# Antibody Fv designs against a 2Fe-2S ferredoxin-type protein

The starting design, an antibody Fv, had no well-defined position on its target, a 2Fe-2S ferredoxin-type domain-containing protein from Bacteria candidate phyla. All structures and binding changes here were predicted computationally, and none was observed experimentally.

Target sequence: MVTIHLNGKDYQVNENSDEPLMRQLTSQGAQIVGACGGAGICMTCAFKVIEGEFTEKTDTEEMMDLPENQRLACQCKPKTDGEIELIY

Starting design: VH: EVQLVESGGGLVQPGGSLRLSCAASGFDVDKKMMHWVRQAPGKGLEWVAYIMARLGVTDYADSVKGRFTISADTSKNTAYLQMNSLRAEDTAVYYCARIPMSASSDNEYSQDYWGQGTLVTVSS VL: DIQMTQSPSSLSASVGDRVTITCRASQDILIFLAWYQQKPGKAPKLLIYSATNLLSGVPSRFSGSGSGTDFTLTISSLQPEDFATYYCQQYFTLPLTFGQGTKVEIK

Backbone model:
């Protein structure tokens, strides 16, 4: 389990789960919009990495031309404790 | 330097077919989402299709679905738009583009890239 | 699909004028709105992304505002090179959709 800080709250995320970050955060009540249902073809789950390490970018994320400091919550998991910020 | 060059436009009769090419340089077409966007003479922009070649994912605007096919050949670093059953309303300049789906708040790595456009005229 | 409606369809203004163009989305698109400039015979060029952020190299006289459904592009002091058509575009979800365009003519 690692701790992810988002919007002034801490969330416990299982870095070894098959569930991506977005599902683990929303199951704990985080307000993340996922307009494409986690398919990675929209940007509504995008976040900035403030602190921490995350899994390698997926082919989907590479194809979306994401800025270097941004990830899709539906496409990644944390490796460490961290802090993130939604881009909206 | 990223460059996109369209070719294959021309005059075609209704019901005919045409294949557009978008030769890319400065990046691999299988690593970036590619789009076709068209503009009828004197009209606005209309998104036509996208491809994520490495993932084998494509989608189309309703106006062209079933008639147009987007594809890519990674060995030639080229995207294609196969246009079948052409209609007069398909007359447009066709652009291939790499349009960012996300934009960086730091402004340094979000850049759109467009080709020069190729004209398709569908006329009897 | 998300419809994007621009206003006005065209306008004429003098060099130095403040120009305002609006764009309305048919549903909430948060901040996922881009503005493009297109000059005759050229491909479009991105000016503003995420509703308010200027792309590097875009003159500071351009600014964007808004979120949700209502968005505005402002040119604070119109220059002769700003003669163009401007498009808003949502990228909240696919299919990507553009506004119908606003033609800016310089007197």

Residues were numbered sequentially along each chain. Each design was built on and compared with the reference, the best design up to that point.

## Heavy-chain K to G at position 32, Y to S at 50 and S to A at 104

These substitutions were expected to hurt binding. They trimmed side chains in all three heavy-chain loops, but with no reliable placement before or after, contacts could not explain the result.

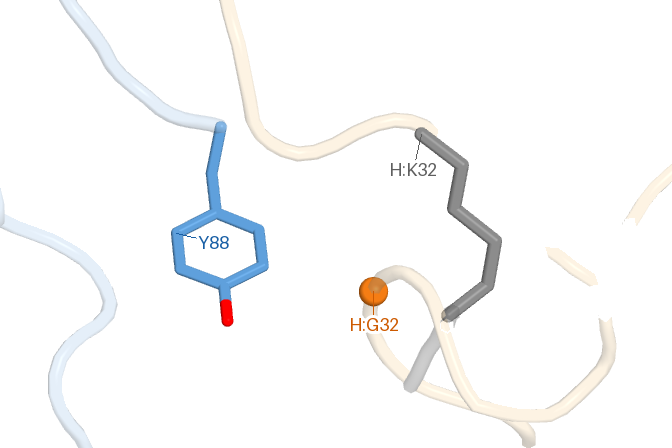
Heavy-chain K to G at position 32 with target Y88, showing the old side chain in gray, the new in orange and the target in blue. The close-ups each come from a single predicted structure, whose polar contacts are dashed; only those that persist from model to model count as bonds in the text.

## Heavy-chain K to M at position 32; light-chain I to L at 31

This pair, too, was expected to hurt. It removed a charge from CDR-H1 and reshaped a CDR-L1 hydrophobe, and the Fv's placement stayed uncertain.

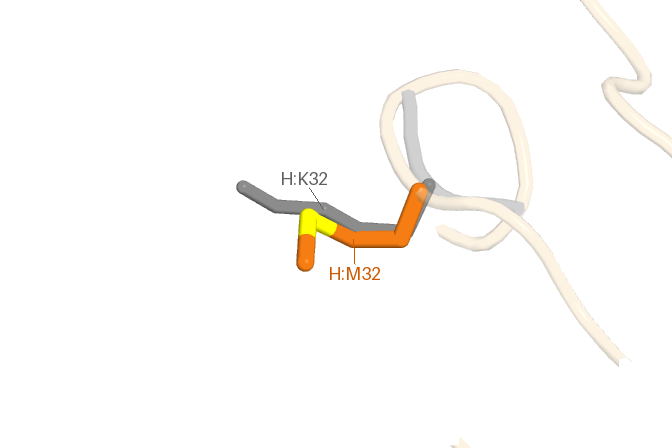
Heavy-chain K to M at position 32, with no target residue close enough to draw.

## Heavy-chain S to A at position 105; light-chain I to F at 31

The expected effect was again to hurt. Losing a CDR-H3 hydroxyl and adding a CDR-L1 ring produced no dependable interface to interpret.

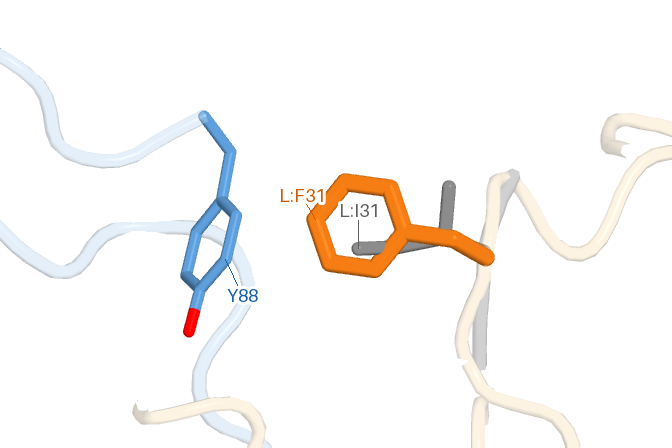
Light-chain I to F at position 31, with target Y88.

## Heavy-chain L to V at position 55; light-chain L to I at 94

The two substitutions were expected to help, and became part of the reference. The Fv now had a defined position, with heavy-chain V55 in CDR-H2 against the target's helical D59 and M63. Light-chain I94 in CDR-L3 made no consistent contact. Both new side chains were beta-branched and may have stiffened their loops.

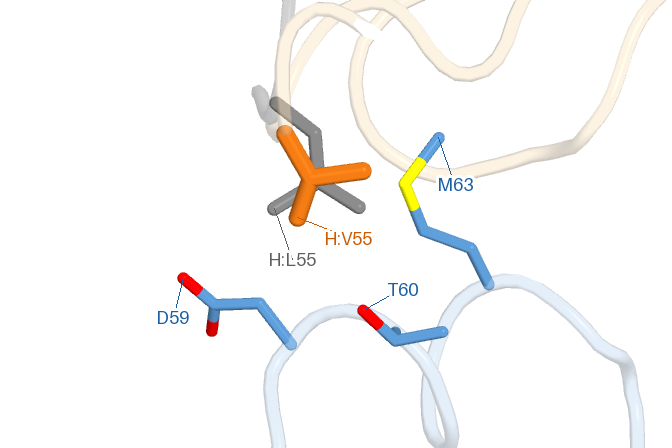
Heavy-chain L to V at position 55, with target D59, T60 and M63.

## Heavy-chain K to I at position 32, M to F at 33 and R to F at 54

This set was expected to hurt badly, and the placement became uncertain again. Heavy-chain K32 had formed a salt bridge with target D65, and heavy-chain R54 another with target D59. Hydrophobes could replace neither, a likely cause, though heavy-chain F33 also added bulk.

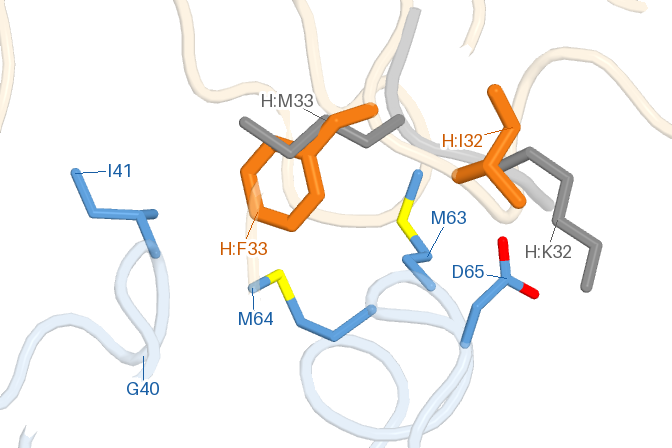
Heavy-chain K to I at position 32 and M to F at 33, with target I41, M63, M64 and D65.

## Heavy-chain M to V at position 33, E to K at 108 and Q to K at 111; light-chain F to Y at 92

Expected to help, all four entered the reference. Heavy-chain M33 had only grazed target I41, M63 and M64, whereas the compact valine rested against I41 and M63. Light-chain Y92 kept the phenylalanine's contacts with target V33, A35 and T44. Neither lysine made a lasting contact, though positive charge may have suited this acidic target. Credit could not be divided.

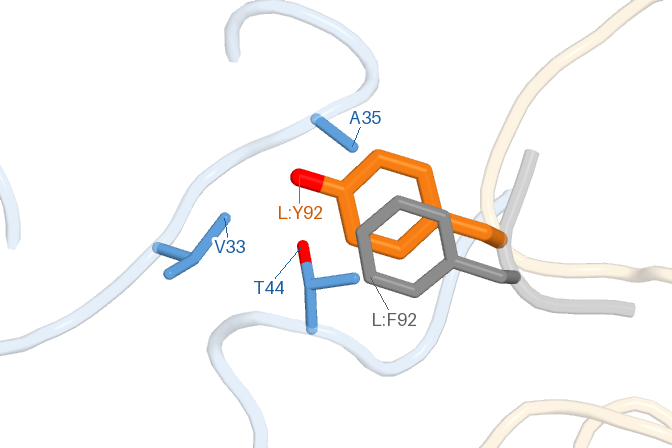
Light-chain F to Y at position 92, with target V33, A35 and T44.

## Heavy-chain V to R at position 55 and S to G at 102

These were expected to hurt considerably, leaving no reliable placement. Heavy-chain V55 had lain against target D59, but a second arginine beside heavy-chain R54 may have crowded that spot. Glycine may also have loosened CDR-H3, where the serine had brushed target M43, D65 and P67.

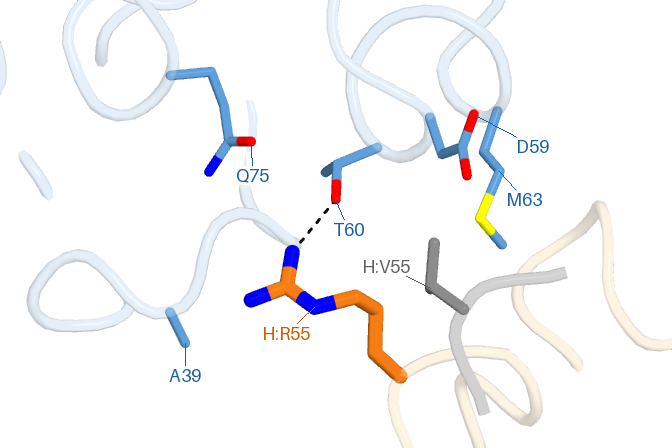
Heavy-chain V to R at position 55, with target D59, T60 and M63.

## Heavy-chain K to N at position 32, Y to R at 50 and V to P at 55; light-chain I to V at 94

The combination was expected to hurt severely, and the Fv lost its defined position. Asparagine could not sustain the salt bridge to target D65, and proline may have distorted CDR-H2. Heavy-chain Y50 and light-chain I94 had both covered the hydrophobic target I41, probably better than a charged or shorter side chain could.

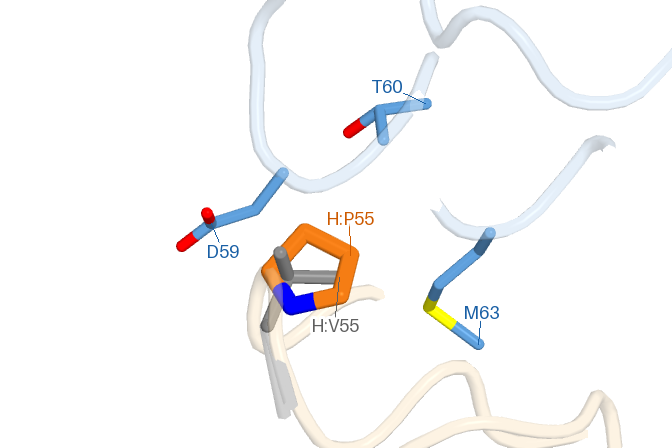
Heavy-chain V to P at position 55, with target D59, T60 and M63.

## Heavy-chain K to Y at position 31 and R to M at 54; light-chain I to M at 94

Here the substitutions were expected to hurt greatly, with no dependable interface remaining. Heavy-chain K31 had only skimmed target E62 and M63. Likelier causes were losing the salt bridge to target D59 or disturbing the light-chain contact with target I41.

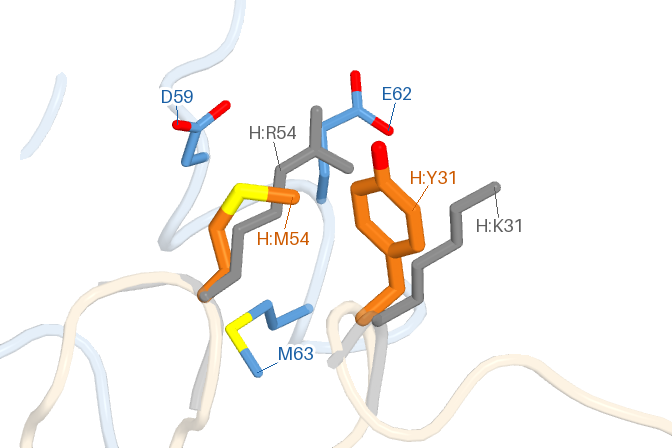
Heavy-chain K to Y at position 31 and R to M at 54, with target D59, E62 and M63.

## Heavy-chain M to I at position 34 and S to N at 102; light-chain L to I at 30

This trio was expected to help and was carried into the reference. Heavy-chain N102 replaced the serine's glancing contacts with a hydrogen bond to the backbone of target D65, plausibly through its longer reach. Heavy-chain I34 stayed off the interface. Light-chain I30 kept target Y88, while both it and light-chain Y92 lost target V33.

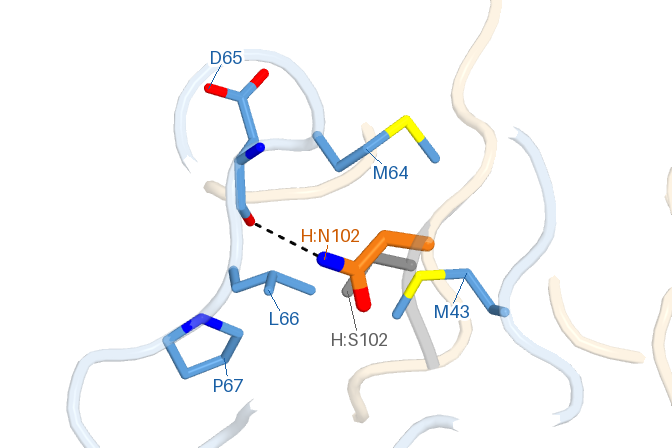
Heavy-chain S to N at position 102, with target M43, D65 and P67.

## Heavy-chain T to S at position 58 and S to P at 105; light-chain L to Q at 55

These were expected to make little difference, so the reference stood. None of the three positions consistently touched the target before or after, although heavy-chain M52 gained a contact with target M64.

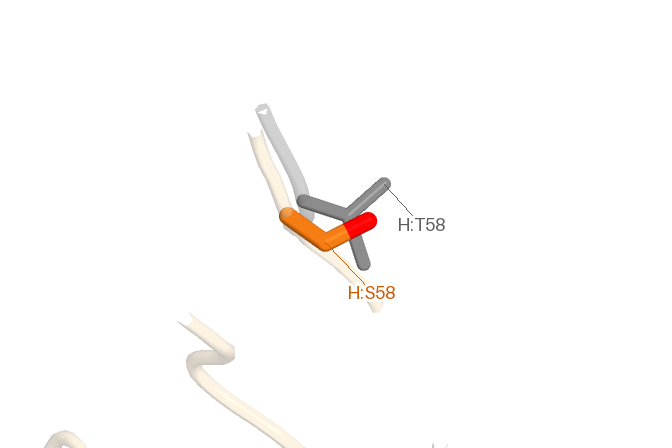
Heavy-chain T to S at position 58, with no target residue close enough to draw.

## Heavy-chain V to I at position 55 and S to F at 104

The pair was expected to hurt. Heavy-chain I55 added target T60, and heavy-chain F104 reached target I87 and Y88 where serine had merely grazed P67. However, heavy-chain V33 and M52 lost target I41, and heavy-chain Y109 lost target D65. The extra bulk may have shifted the Fv.

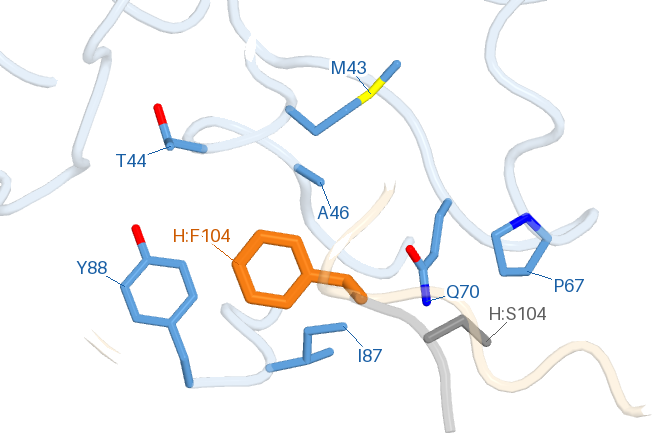
Heavy-chain S to F at position 104, with target P67, I87 and Y88.

## Heavy-chain N to S at position 102 and A to T at 103; light-chain T to G at 93

This design was expected neither to help nor to hurt, and was not kept. Hydrogen bonds to the target backbone disappeared at D65 (from heavy-chain N102) and A35 (from light-chain T93). In possible compensation, heavy-chain T103 settled against target I87 and light-chain Y92 regained target V33.

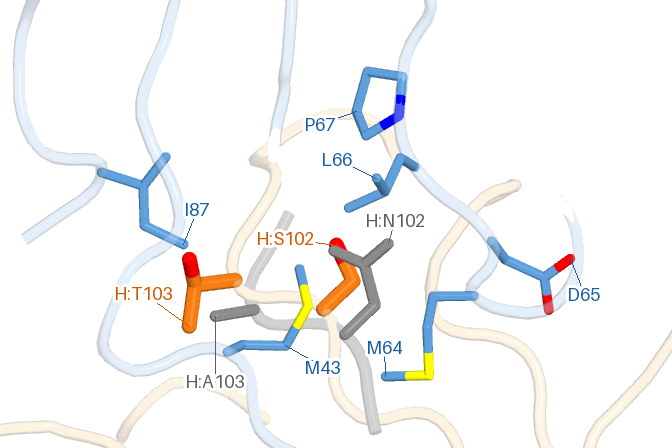
Heavy-chain N to S at position 102 and A to T at 103, with target M43, D65 and I87.

## Heavy-chain Y to A at position 50 and V to T at 55; light-chain I to L at 94

These three were expected to hurt substantially. Heavy-chain A50 scarcely reached target I41, which the tyrosine ring had covered, and heavy-chain T55 and R54 no longer lay against target D59. Light-chain L94 gained target C36 and a backbone hydrogen bond with target A35. The interface seemed to have shifted, with new contacts failing to repay the losses.

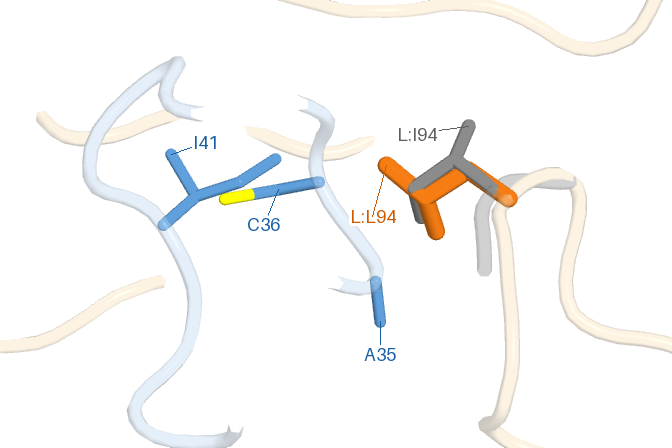
Light-chain I to L at position 94, with target A35, C36 and I41.

## Heavy-chain R to I at position 54 and N to W at 102; light-chain I to L at 30

The changes were expected to hurt sharply, and the placement became unreliable. They removed the salt bridge to target D59 and put a large ring where asparagine had bonded to target D65. Light-chain L30, present in earlier references, was a less likely cause.

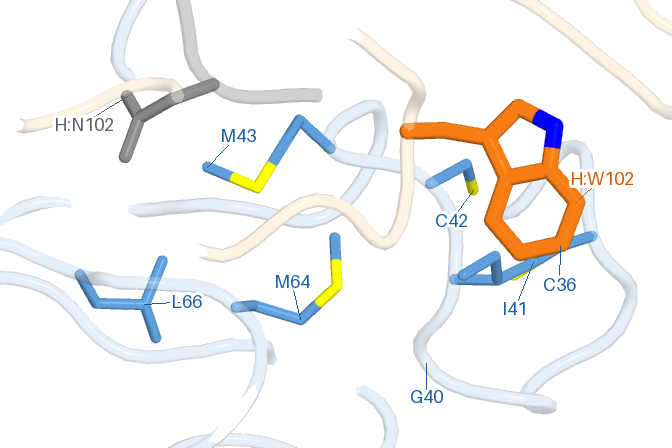
Heavy-chain N to W at position 102, with target I41, M43 and M64.

## Heavy-chain M to V at position 52, R to N at 54 and M to L at 101; light-chain F to W at 32

Together these were expected to hurt heavily, leaving no defined interface. The arginine's charge was gone, and branched side chains may have fitted poorly where the flexible methionines had met target I41, T60, M63 and M64. Light-chain F32 had already rested against target M43, T44 and Y88, perhaps leaving little room for tryptophan.

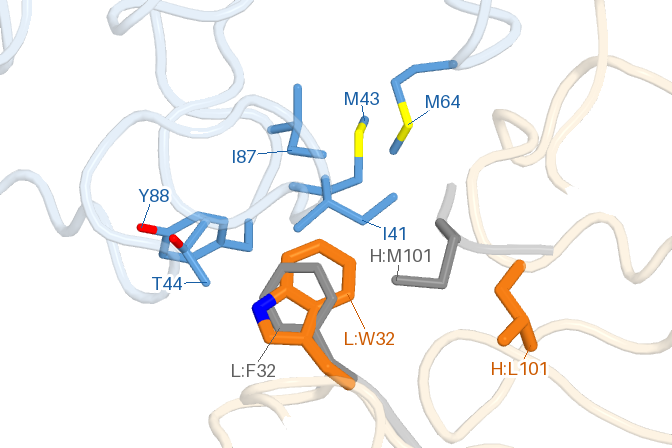
Light-chain F to W at position 32 and heavy-chain M to L at 101, with target I41, M43, M64 and Y88.

## Heavy-chain V to P at position 33 and N to S at 102; light-chain Y to F at 92

This set was expected to hurt. Heavy-chain P33 touched target M63 instead of I41, and heavy-chain S102 lost the hydrogen bond to target D65. Light-chain F92 recovered target V33, apparently too little to compensate.

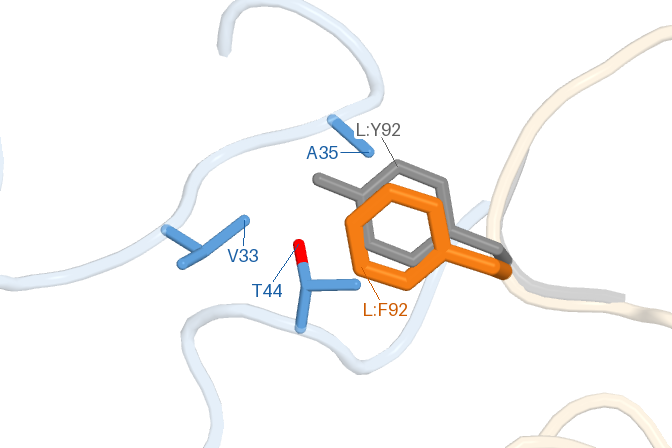
Light-chain Y to F at position 92, with target V33, A35 and T44.

## Heavy-chain A to V at position 103 and D to Q at 112; light-chain L to Q at 55

These substitutions were expected to help greatly, and made the new reference. Heavy-chain V103 gave target I87 a hydrophobic partner where alanine had hardly reached. Nearby, heavy-chain P100 gained target D65 and heavy-chain M101 gained target C42 and M43, while heavy-chain K32 and Y109 lost packing against target D65. Neither glutamine made a stable contact, though removing an acid may have helped indirectly. No substitution was tested alone.

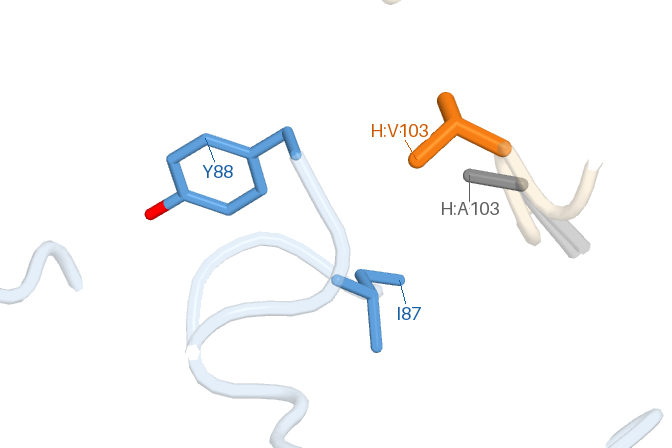
Heavy-chain A to V at position 103, with target I87 and Y88.

## What the target wanted from a binder

That last design was the best overall, with a confidently modelled interface and predicted binding far better than at the start.

Final design: VH: EVQLVESGGGLVQPGGSLRLSCAASGFDVDKKVIHWVRQAPGKGLEWVAYIMARVGVTDYADSVKGRFTISADTSKNTAYLQMNSLRAEDTAVYYCARIPMNVSSDNKYSKQYWGQGTLVTVSS VL: DIQMTQSPSSLSASVGDRVTITCRASQDIIIFLAWYQQKPGKAPKLLIYSATNLQSGVPSRFSGSGSGTDFTLTISSLQPEDFATYYCQQYYTIPLTFGQGTKVEIK

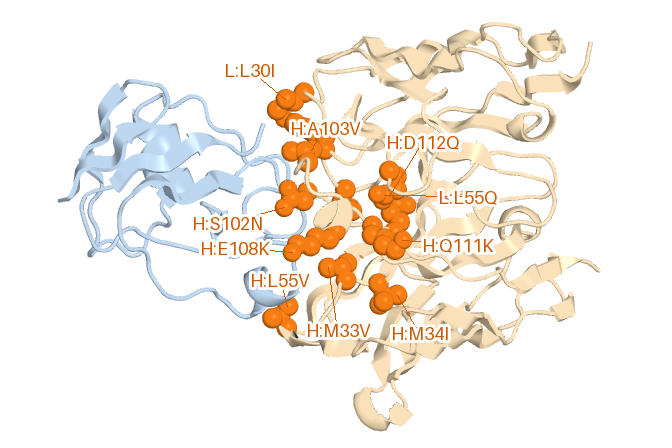
The final complex, with the target pale blue, the binder pale orange and side chains differing from the start as orange spheres.

The predictions favored hydrophobic cover for target I41, from heavy-chain V33, heavy-chain Y50 and light-chain I94. Light-chain I30, I31 and F32 surrounded target Y88, and light-chain Y92 and T93 met target A35. In CDR-H3, they favored a flexible M101 against target C42, M43 and M64, a modest hydrophobe at 103 for target I87, and an amide at 102 bonding to target D65 and Q70.

Along the target's acidic stretch, they favored heavy-chain K32, salt-bridged to D65, and heavy-chain M52, R54 and V55 against the helix. Every design that replaced that arginine lost its placement, although the final model showed it packing without a salt bridge.

The predictions disfavored designs that removed either basic residue, gave up the heavy-chain Y50 ring, replaced heavy-chain V55 or put large aromatics into CDR-H3. Since substitutions always came in groups, these preferences remained inferences.